Target, a HigA family addiction module antitoxin from Comamonadaceae: MTALHTPPHPGEVLREYLPVDMSVTEVALRIGVSRQAFSKLLNGKAGVSAEMACRLASALQTRAEFWLSLQQAFDLWQVRQSGLPKVQRLAGLAKQ

Starting nanobody (VHH): EVQLVESGGGLVQAGGSLRLSCVASGIIIRLSVLAWYRQPPGNERDWVATIVRDRLWVADSVKGRFTVSRDNAKNTLYLQMNSLEPEDTATYYCWDVRNLIWGQGTLVTVSS

Co-folded model of the target and the binder:
Amino acid sequence: MTALHTPPHPGEVLREYLPVDMSVTEVALRIGVSRQAFSKLLNGKAGVSAEMACRLASALQTRAEFWLSLQQAFDLWQVRQSGLPKVQRLAGLAKQ
Amino acid sequence: EVQLVESGGGLVQAGGSLRLSCVASGIIIRLSVLAWYRQPPGNERDWVATIVRDRLWVADSVKGRFTVSRDNAKNTLYLQMNSLEPEDTATYYCWDVRNLIWGQGTLVTVSS
Repeated sequence: MTALHTPPHPGEVLREYLPVDMSVTEVALRIGVSRQAFSKLLNGKAGVSAEMACRLASALQTRAEFWLSLQQAFDLWQVRQSGLPKVQRLAGLAKQ
Repeated sequence: EVQLVESGGGLVQAGGSLRLSCVASGIIIRLSVLAWYRQPPGNERDWVATIVRDRLWVADSVKGRFTVSRDNAKNTLYLQMNSLEPEDTATYYCWDVRNLIWGQGTLVTVSS
């Protein structure tokens, strides 16, 4: 429900890629992760790590970068919604 | 080799409608994760909508006014914008999440 007004969490997209007839438990076993870790990802409680992205890429015949780019989009959106921190330029005073 | 080209932007009166197109080459639209973003003048690029297979996510600010569709035969993604408001003024971008490719953008200006 809350996902409808934000970019999709990688877990939302992952659910669309899973076989219809395969349980979460069986998928987790096949990709070599605990059921708990996989369930957290599917429910948006954990992000996609580089290791998880590689496992998903192998299992689903995607690029690992696909899953990481979904995570990047979600994370960047979240930071921007909460307000960007004030950051000083590193090179602008000498060059511009 | 992957290329996305947006078109359909222009000047429109408040309350009007526009349909933006994103023509893809080097990918198959049906199999892709695609998104629309917009960048209002002087602001950061902001998420509008994402489509994955038959499922659509739409930003709350445009829900009910904007919708996304695709024409697989033309390998084209569409953004239908209705009930346009001046705050919808922005450059609109098509984004291929899978290949990390942005289009060049199309400008939409909504005058009151």

The target site combines an N-terminal loop (L4 to P8), a helix carrying E12, V13, E16 and Y17, and a later stretch from R63 to R80. The starting nanobody meets the first two mainly with CDR2 and nearby framework, while its CDR3 lies against the target's F66 and L70. Numbering is sequential along each chain and follows no antibody scheme. All structures and binding effects here are model predictions, and experiments might show something different.

## Mutant 1: A59Y

A59Y, in CDR2, is predicted to impair binding. The alanine only grazes the target's H5, and with tyrosine the complex cannot be modelled reliably. The ring may be too bulky for this spot. The starting design remains the current lead.

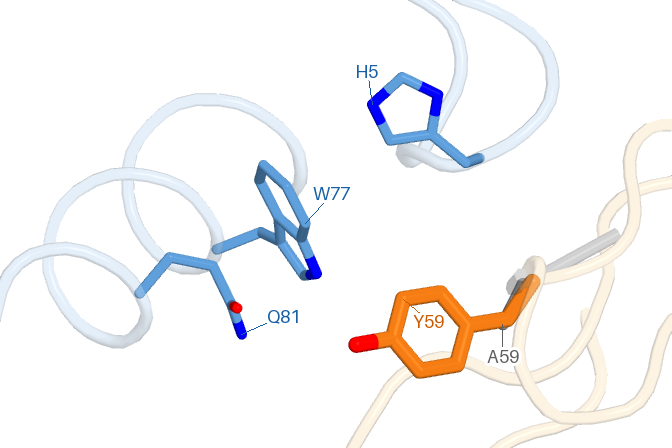
A59Y overlaid on the earlier pose near target H5, W77 and Q81, with the old side chain gray, the new one orange and target residues blue. The close-ups each come from a single predicted structure, whose polar contacts are dashed; the description keeps to bonds found in a majority of the models.

## Mutant 2: L56T, V97T

With L56T in CDR2 and V97T in CDR3, predicted binding is stronger. Position 56 brushes the target's L4 before and after. Threonine 97, similar to valine in shape but polar, keeps the contact with target L70 and adds F66. The binder's L31 backbone gains a hydrogen bond to target Y17, while its V52 loses target V13. Neither mutation can be credited alone, and both enter the current lead.

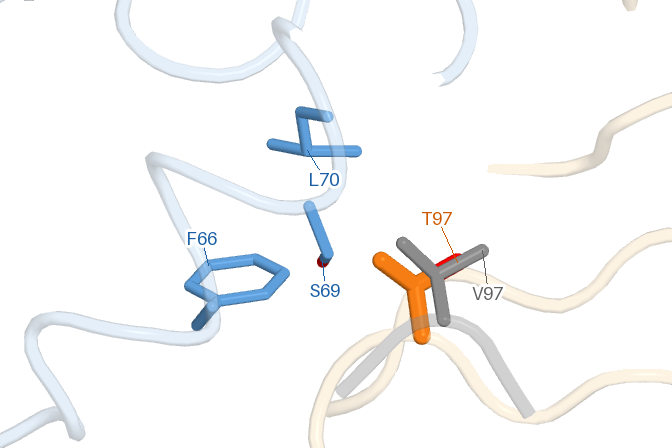
V97T beside target F66, S69 and L70.

## Mutant 3: R98N

R98N, in CDR3, is predicted to boost binding. Arginine simply rests against the target's F66, whereas asparagine keeps that contact and hydrogen-bonds to target Y17. The backbone of binder N99 also gains a hydrogen bond to target R63. A short amide seems to suit this aromatic patch better than a long, charged chain. N98 is carried forward.

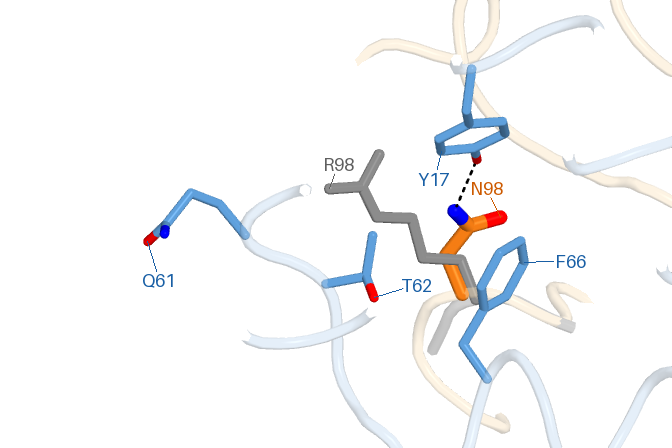
R98N with target Y17, Q61, T62 and F66.

## Mutant 4: N98G

After N98G, predicted affinity is much lower. Glycine gives up both target Y17 and F66, though its backbone bonds to target R63 in place of binder N99. CDR2 gains some contacts but loses salt bridges from R53 to target E16 and from R55 to target E12. Removing the side chain probably costs an anchor and loosens the loop, so N98 stays.

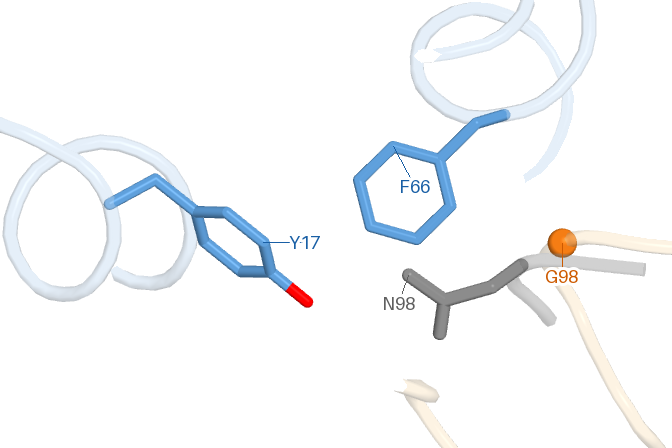
N98G near target Y17 and F66.

## Mutant 5: V58N

V58N, in CDR2, leaves predicted binding about the same. Either residue makes a backbone-to-backbone hydrogen bond with the target's L4, which may explain the tolerance. Binder R55 loses its salt bridge to target E16, and binder K63 its contact with target H5, at no evident cost. The current lead keeps valine.

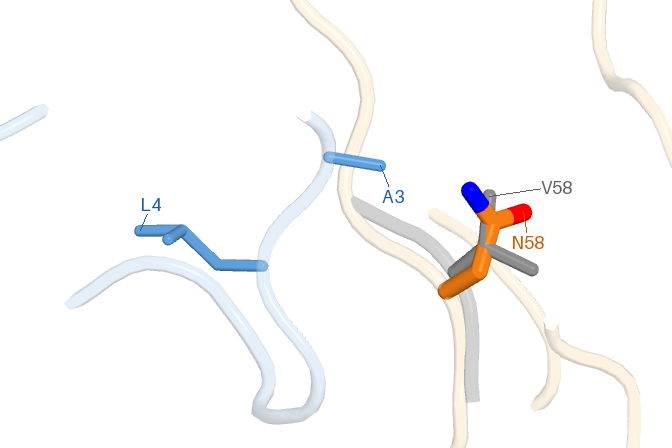
V58N alongside target A3 and L4.

## Mutant 6: L31I, R55Y, N99A, L100F

Combining L31I, R55Y, N99A and L100F, across all three CDRs, is computed to be highly unfavorable. In the current lead, the backbones of L31 and N99 bond to target Y17 and R63 respectively, R55 pairs with target E12 and E16, and L100 leans on target E65. The mutant yields no dependable complex. Losing a positive charge beside two glutamates is one possible cause, but none is isolated, and all four mutations are dropped.

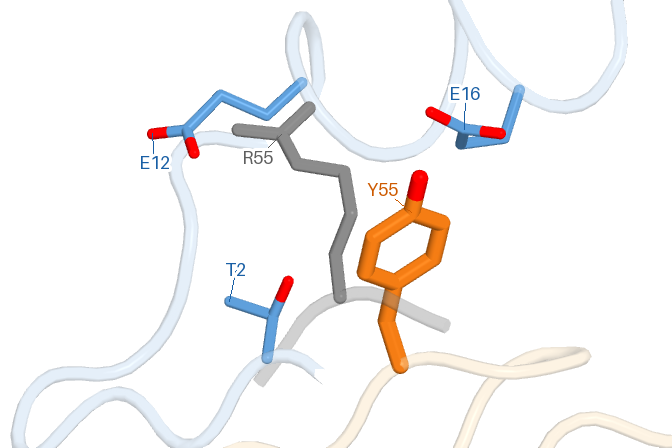
R55Y with target T2, E12 and E16.

## Mutant 7: V52F

V52F, in CDR2, is predicted to improve binding. Valine reaches only the target's E16, while phenylalanine spreads over V13, E16 and Y17, probably filling space along the helix. Binder W57 trades its nonpolar contact with target E12 for a hydrogen bond. The bond from binder L31 to target Y17 goes, as does the bridge from binder R55 to target E16. F52 joins the current lead.

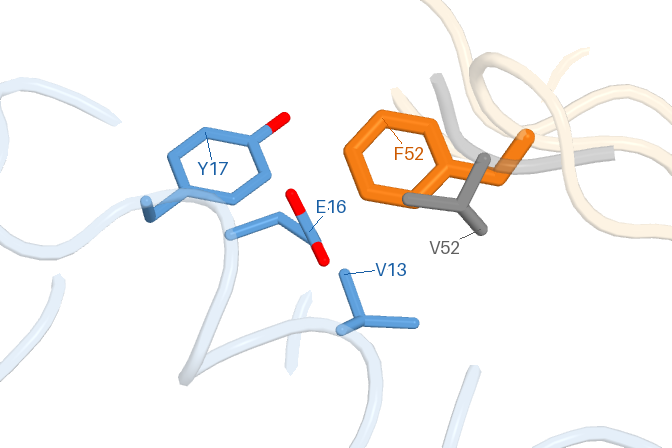
V52F against target V13, E16 and Y17.

## Mutant 8: V33M, R53Y, R55H, W57I

With V33M in CDR1 and R53Y, R55H and W57I in CDR2, predicted binding is far weaker. In the current lead, V33 touches target V13 and F66, R53 and R55 pair with target E16 and E12, and W57 covers target L4 and P8 and bonds to E12. The mutant has no trustworthy modelled position. Stripping two charges and a large ring may be too much at once, and the set is discarded.

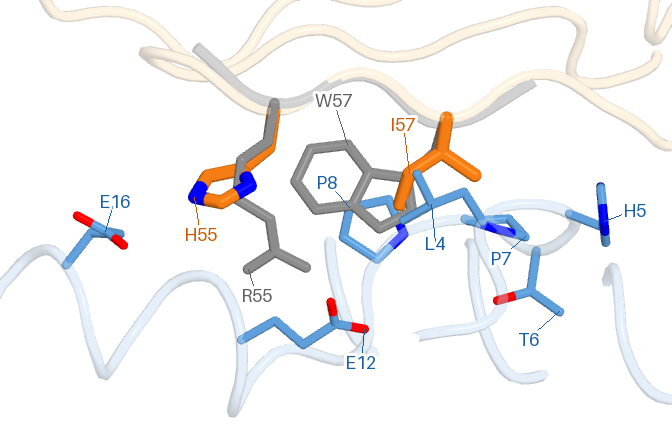
W57I and R55H overlaid on the earlier pose, with target L4 to P8, E12 and E16.

## Mutant 9: V58Q, L100Y

V58Q and L100Y together are predicted to diminish binding. Glutamine 58 preserves the backbone bond to the target's L4. In CDR3, leucine 100 lies against target E65, but tyrosine only skims S69. Binder A59 picks up target W77. The lost leucine contact is the likelier cause, though it is not tested separately. Neither mutation is kept.

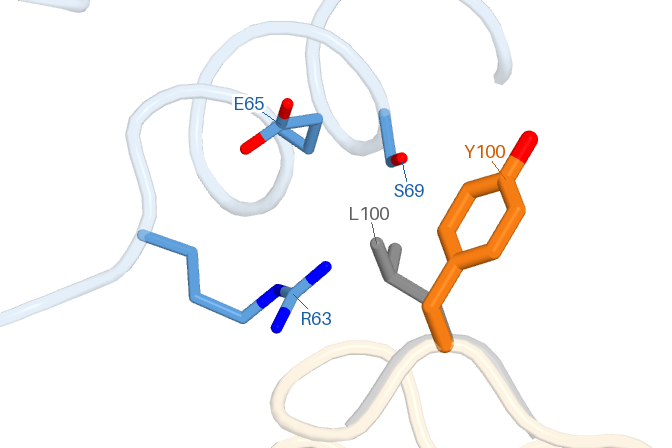
L100Y near target R63, E65 and S69.

## Mutant 10: W57F

For W57F, in CDR2, predicted affinity is lower. Phenylalanine still covers the target's L4 and P8, but it lacks the ring NH with which tryptophan hydrogen-bonds to target E12. The larger ring's reach from the loop to the helix appears to matter, and W57 is retained.

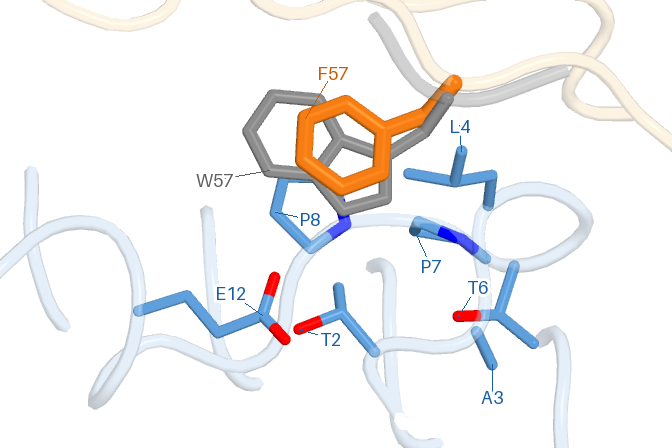
W57F among target T2, A3, L4, T6, P7, P8 and E12.

## Mutant 11: I29V

I29V, in CDR1, makes little difference to predicted binding. Neither side chain has a lasting contact with the target, so trimming a methyl group presumably matters little. Binder W57 regains its nonpolar contact with target E12, but the current lead is unchanged.

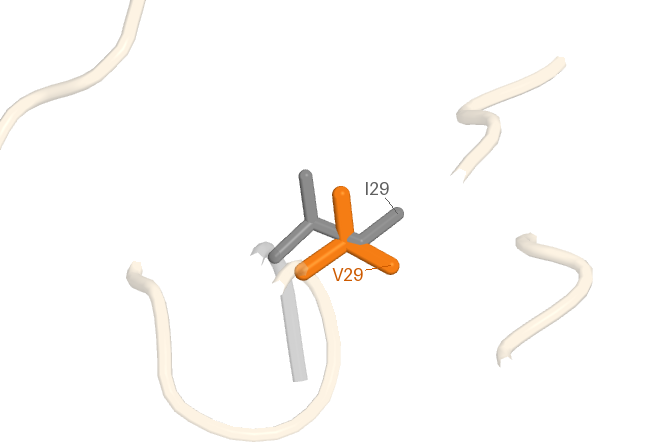
I29V, with no target residue close enough to draw.

## Mutant 12: F52I, R53N, N98S, L100I

The set F52I, R53N, N98S and L100I is predicted to impair binding severely. Isoleucine 52 holds target V13 but loses E16 and Y17. Asparagine 53 hardly reaches target E16, where arginine made a salt bridge and bonded to the backbone. Serine 98 keeps target F66 without bonding to Y17, and position 100 still meets target E65. Although binder R55 regains E16, the overall grip on this helix thins, which plausibly explains the result. None is adopted.

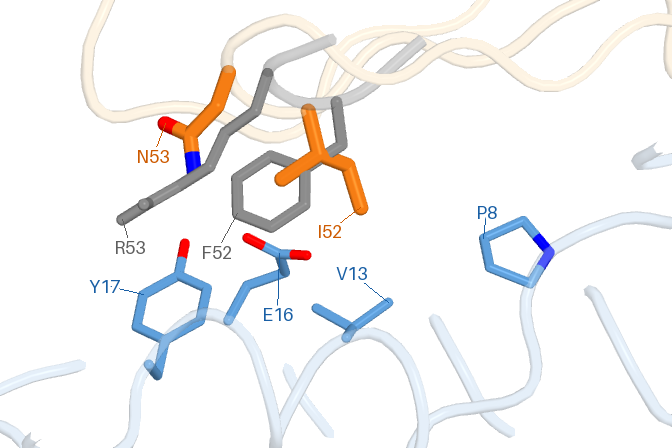
F52I and R53N with target P8, V13, E16 and Y17.

## Mutant 13: R53K

R53K, in CDR2, is computed to be roughly neutral. Lysine keeps the salt bridge and side-chain contact with the target's E16 but not the hydrogen bond to its backbone, and binder A59 gains target W77. Either positive residue seems to serve here. The current lead keeps arginine.

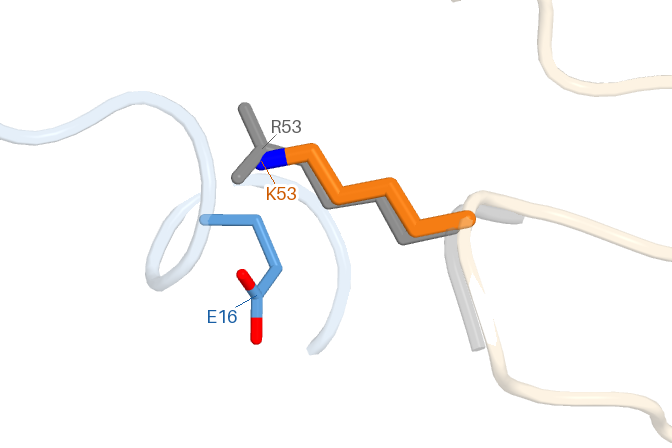
R53K beside target E16.

## Mutant 14: D54S

With D54S, in CDR2, predicted affinity is essentially unchanged. Neither residue engages the target consistently, which may be why the negative charge is dispensable. Binder A59 gains target W77, and binder W57 loses its hydrogen bond to target E12. The mutation is not taken up.

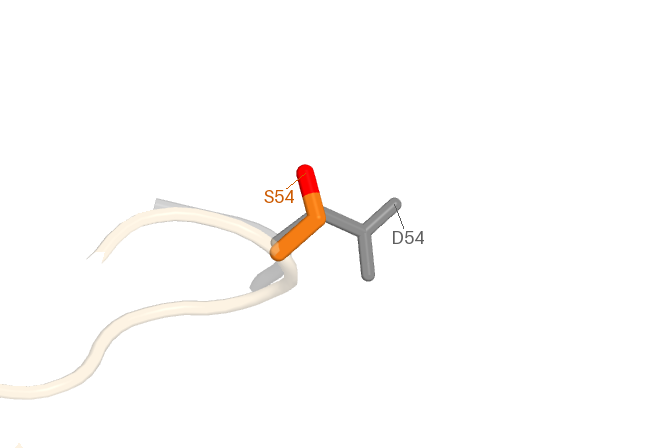
D54S, with no target residue in drawing range.

## Mutant 15: L31G, R53K, D54S, R55K

Together, L31G, R53K, D54S and R55K are predicted to boost binding. Position 31 still only brushes the target's Y17, and position 54 stays clear. K53 reproduces arginine's contacts with target E16, including the bond to its backbone, and K55 keeps the salt bridge to target E12. Binder W57 now rests against target E12, and binder A59 against target W77. These small shifts do not clearly explain the gain. R53K and D54S were each neutral alone, so the other two mutations or the combination may be responsible. All four enter the current lead.

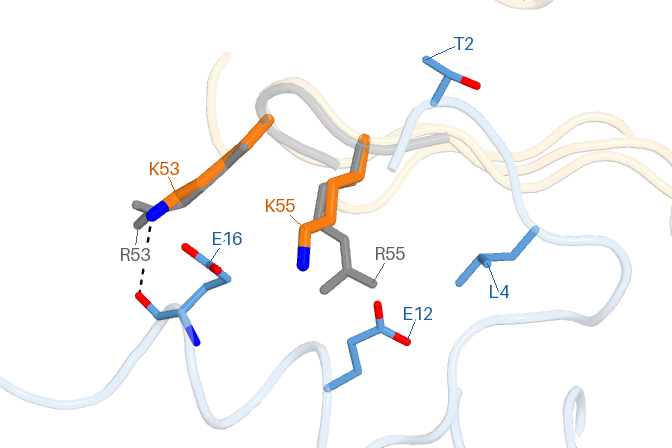
R53K and R55K with target T2, L4, E12 and E16.

## Mutant 16: W57M, V58H

Pairing W57M with V58H is computed to be strongly unfavorable. In the current lead, W57 spans target L4, P8 and E12, and V58 bonds to the L4 backbone. The mutant cannot be placed on the target with confidence. Since even phenylalanine falls short at 57, losing the ring is a reasonable suspect, though histidine may contribute. Both are set aside.

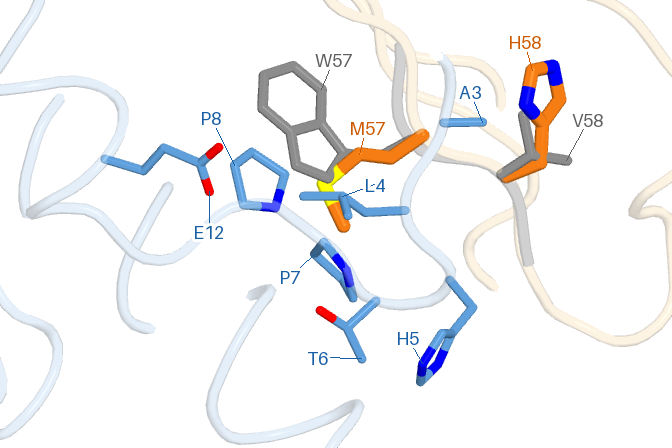
W57M and V58H overlaid on the earlier pose, with target A3 to P8 and E12.

## Mutant 17: N99T

N99T, in CDR3, is predicted to diminish binding sharply. Asparagine has only a glancing contact with the target's R63, and threonine has no persistent one. Further away, binder K55 and W57 both lose target E12, and binder A59 loses target W77. The local contact is too slight to explain this; a beta-branched residue may reshape CDR3 and shift the whole nanobody. N99 stays.

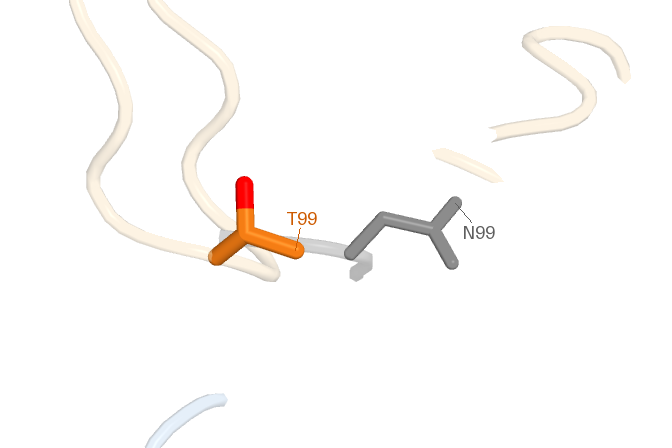
N99T, with no target residue near enough to show.

## Mutant 18: K55R, N98P

With K55R and N98P, predicted binding is weaker. Arginine 55 keeps the salt bridge to the target's E12. Proline 98 touches target F66 but cannot hydrogen-bond to Y17. The backbone of binder N99 bonds to target R63 again, but binder V33 loses target V13, and binder K53 loses both polar links to target E16. Proline is the more obvious suspect, although the reversal at 55 may also count. The current lead stands.

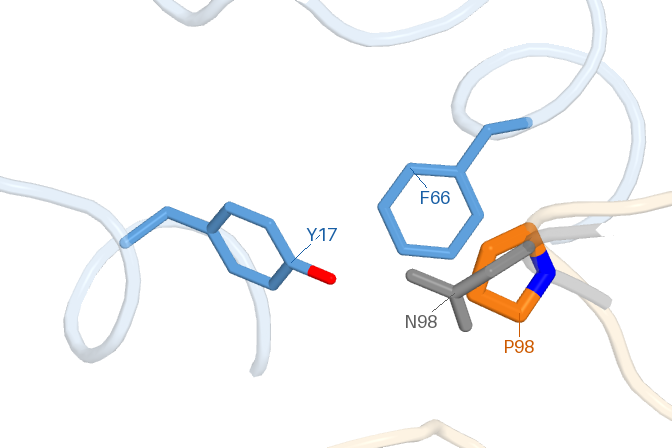
N98P next to target Y17 and F66.

## Mutant 19: V58I

V58I has no clear effect on predicted binding. The backbone bond to the target's L4 persists, again suggesting that the main chain does the work here. The backbone of binder R45 gains a hydrogen bond to target R80, while binder A59 loses target W77. Valine is kept.

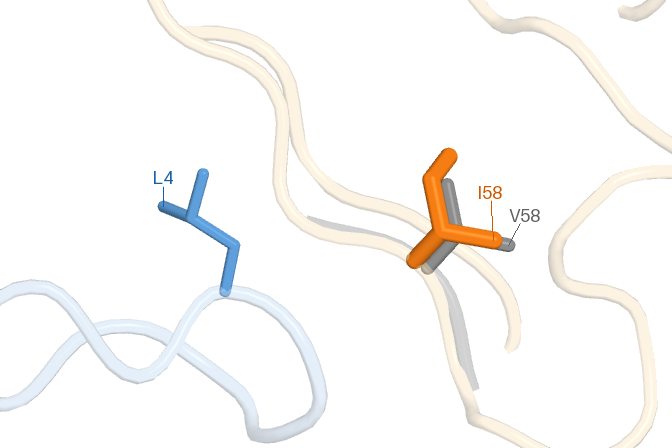
V58I beside target L4.

## The resulting design

The best design overall is mutant 15, which carries L31G, V52F, R53K, D54S, R55K, L56T, V97T and R98N. Its predicted binding is far stronger than that of the start, and its interface is modelled with confidence.

Final sequence: EVQLVESGGGLVQAGGSLRLSCVASGIIIRGSVLAWYRQPPGNERDWVATIFKSKTWVADSVKGRFTVSRDNAKNTLYLQMNSLEPEDTATYYCWDTNNLIWGQGTLVTVSS

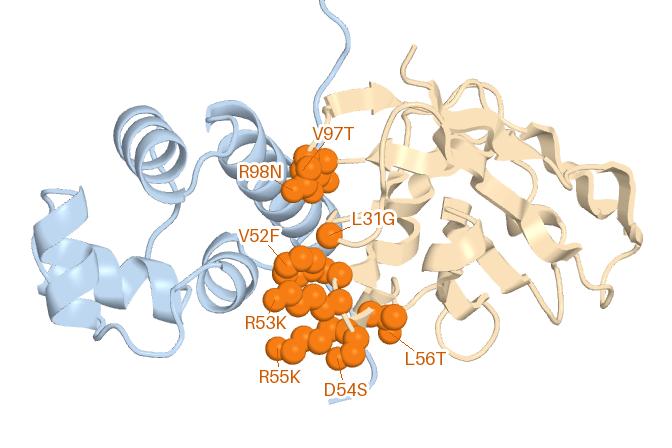
The final complex, with the target pale blue, the binder pale orange and side chains that differ from the start as orange spheres.

## What the predictions favor

On the target helix from E12 to Y17, the predictions favor phenylalanine at binder position 52, covering V13, E16 and Y17, and positive residues at 53 and 55, facing E16 and E12. Along the target's N-terminal loop, they favor tryptophan at 57 and a backbone hydrogen bond from 58, where valine, asparagine and isoleucine fare alike.

In CDR3, asparagine is preferred at 98, where it touches target F66 and bonds to Y17, and at 99, perhaps for loop shape. The best design also sets binder T97 against target F66 and L70, and binder L100 against target R63 and E65. The binder's V33, E44, W47, T50 and D60 contact the target at both start and finish, but none is varied alone. Positions 29 and 54 tolerate the small changes tried.

The single mutations to avoid are tyrosine at 59, phenylalanine at 57, glycine at 98 and threonine at 99. Combinations that remove the positive charge at 53 or 55, or put an aromatic ring at 100, are also predicted to bind less well, though the blame cannot be assigned to one position.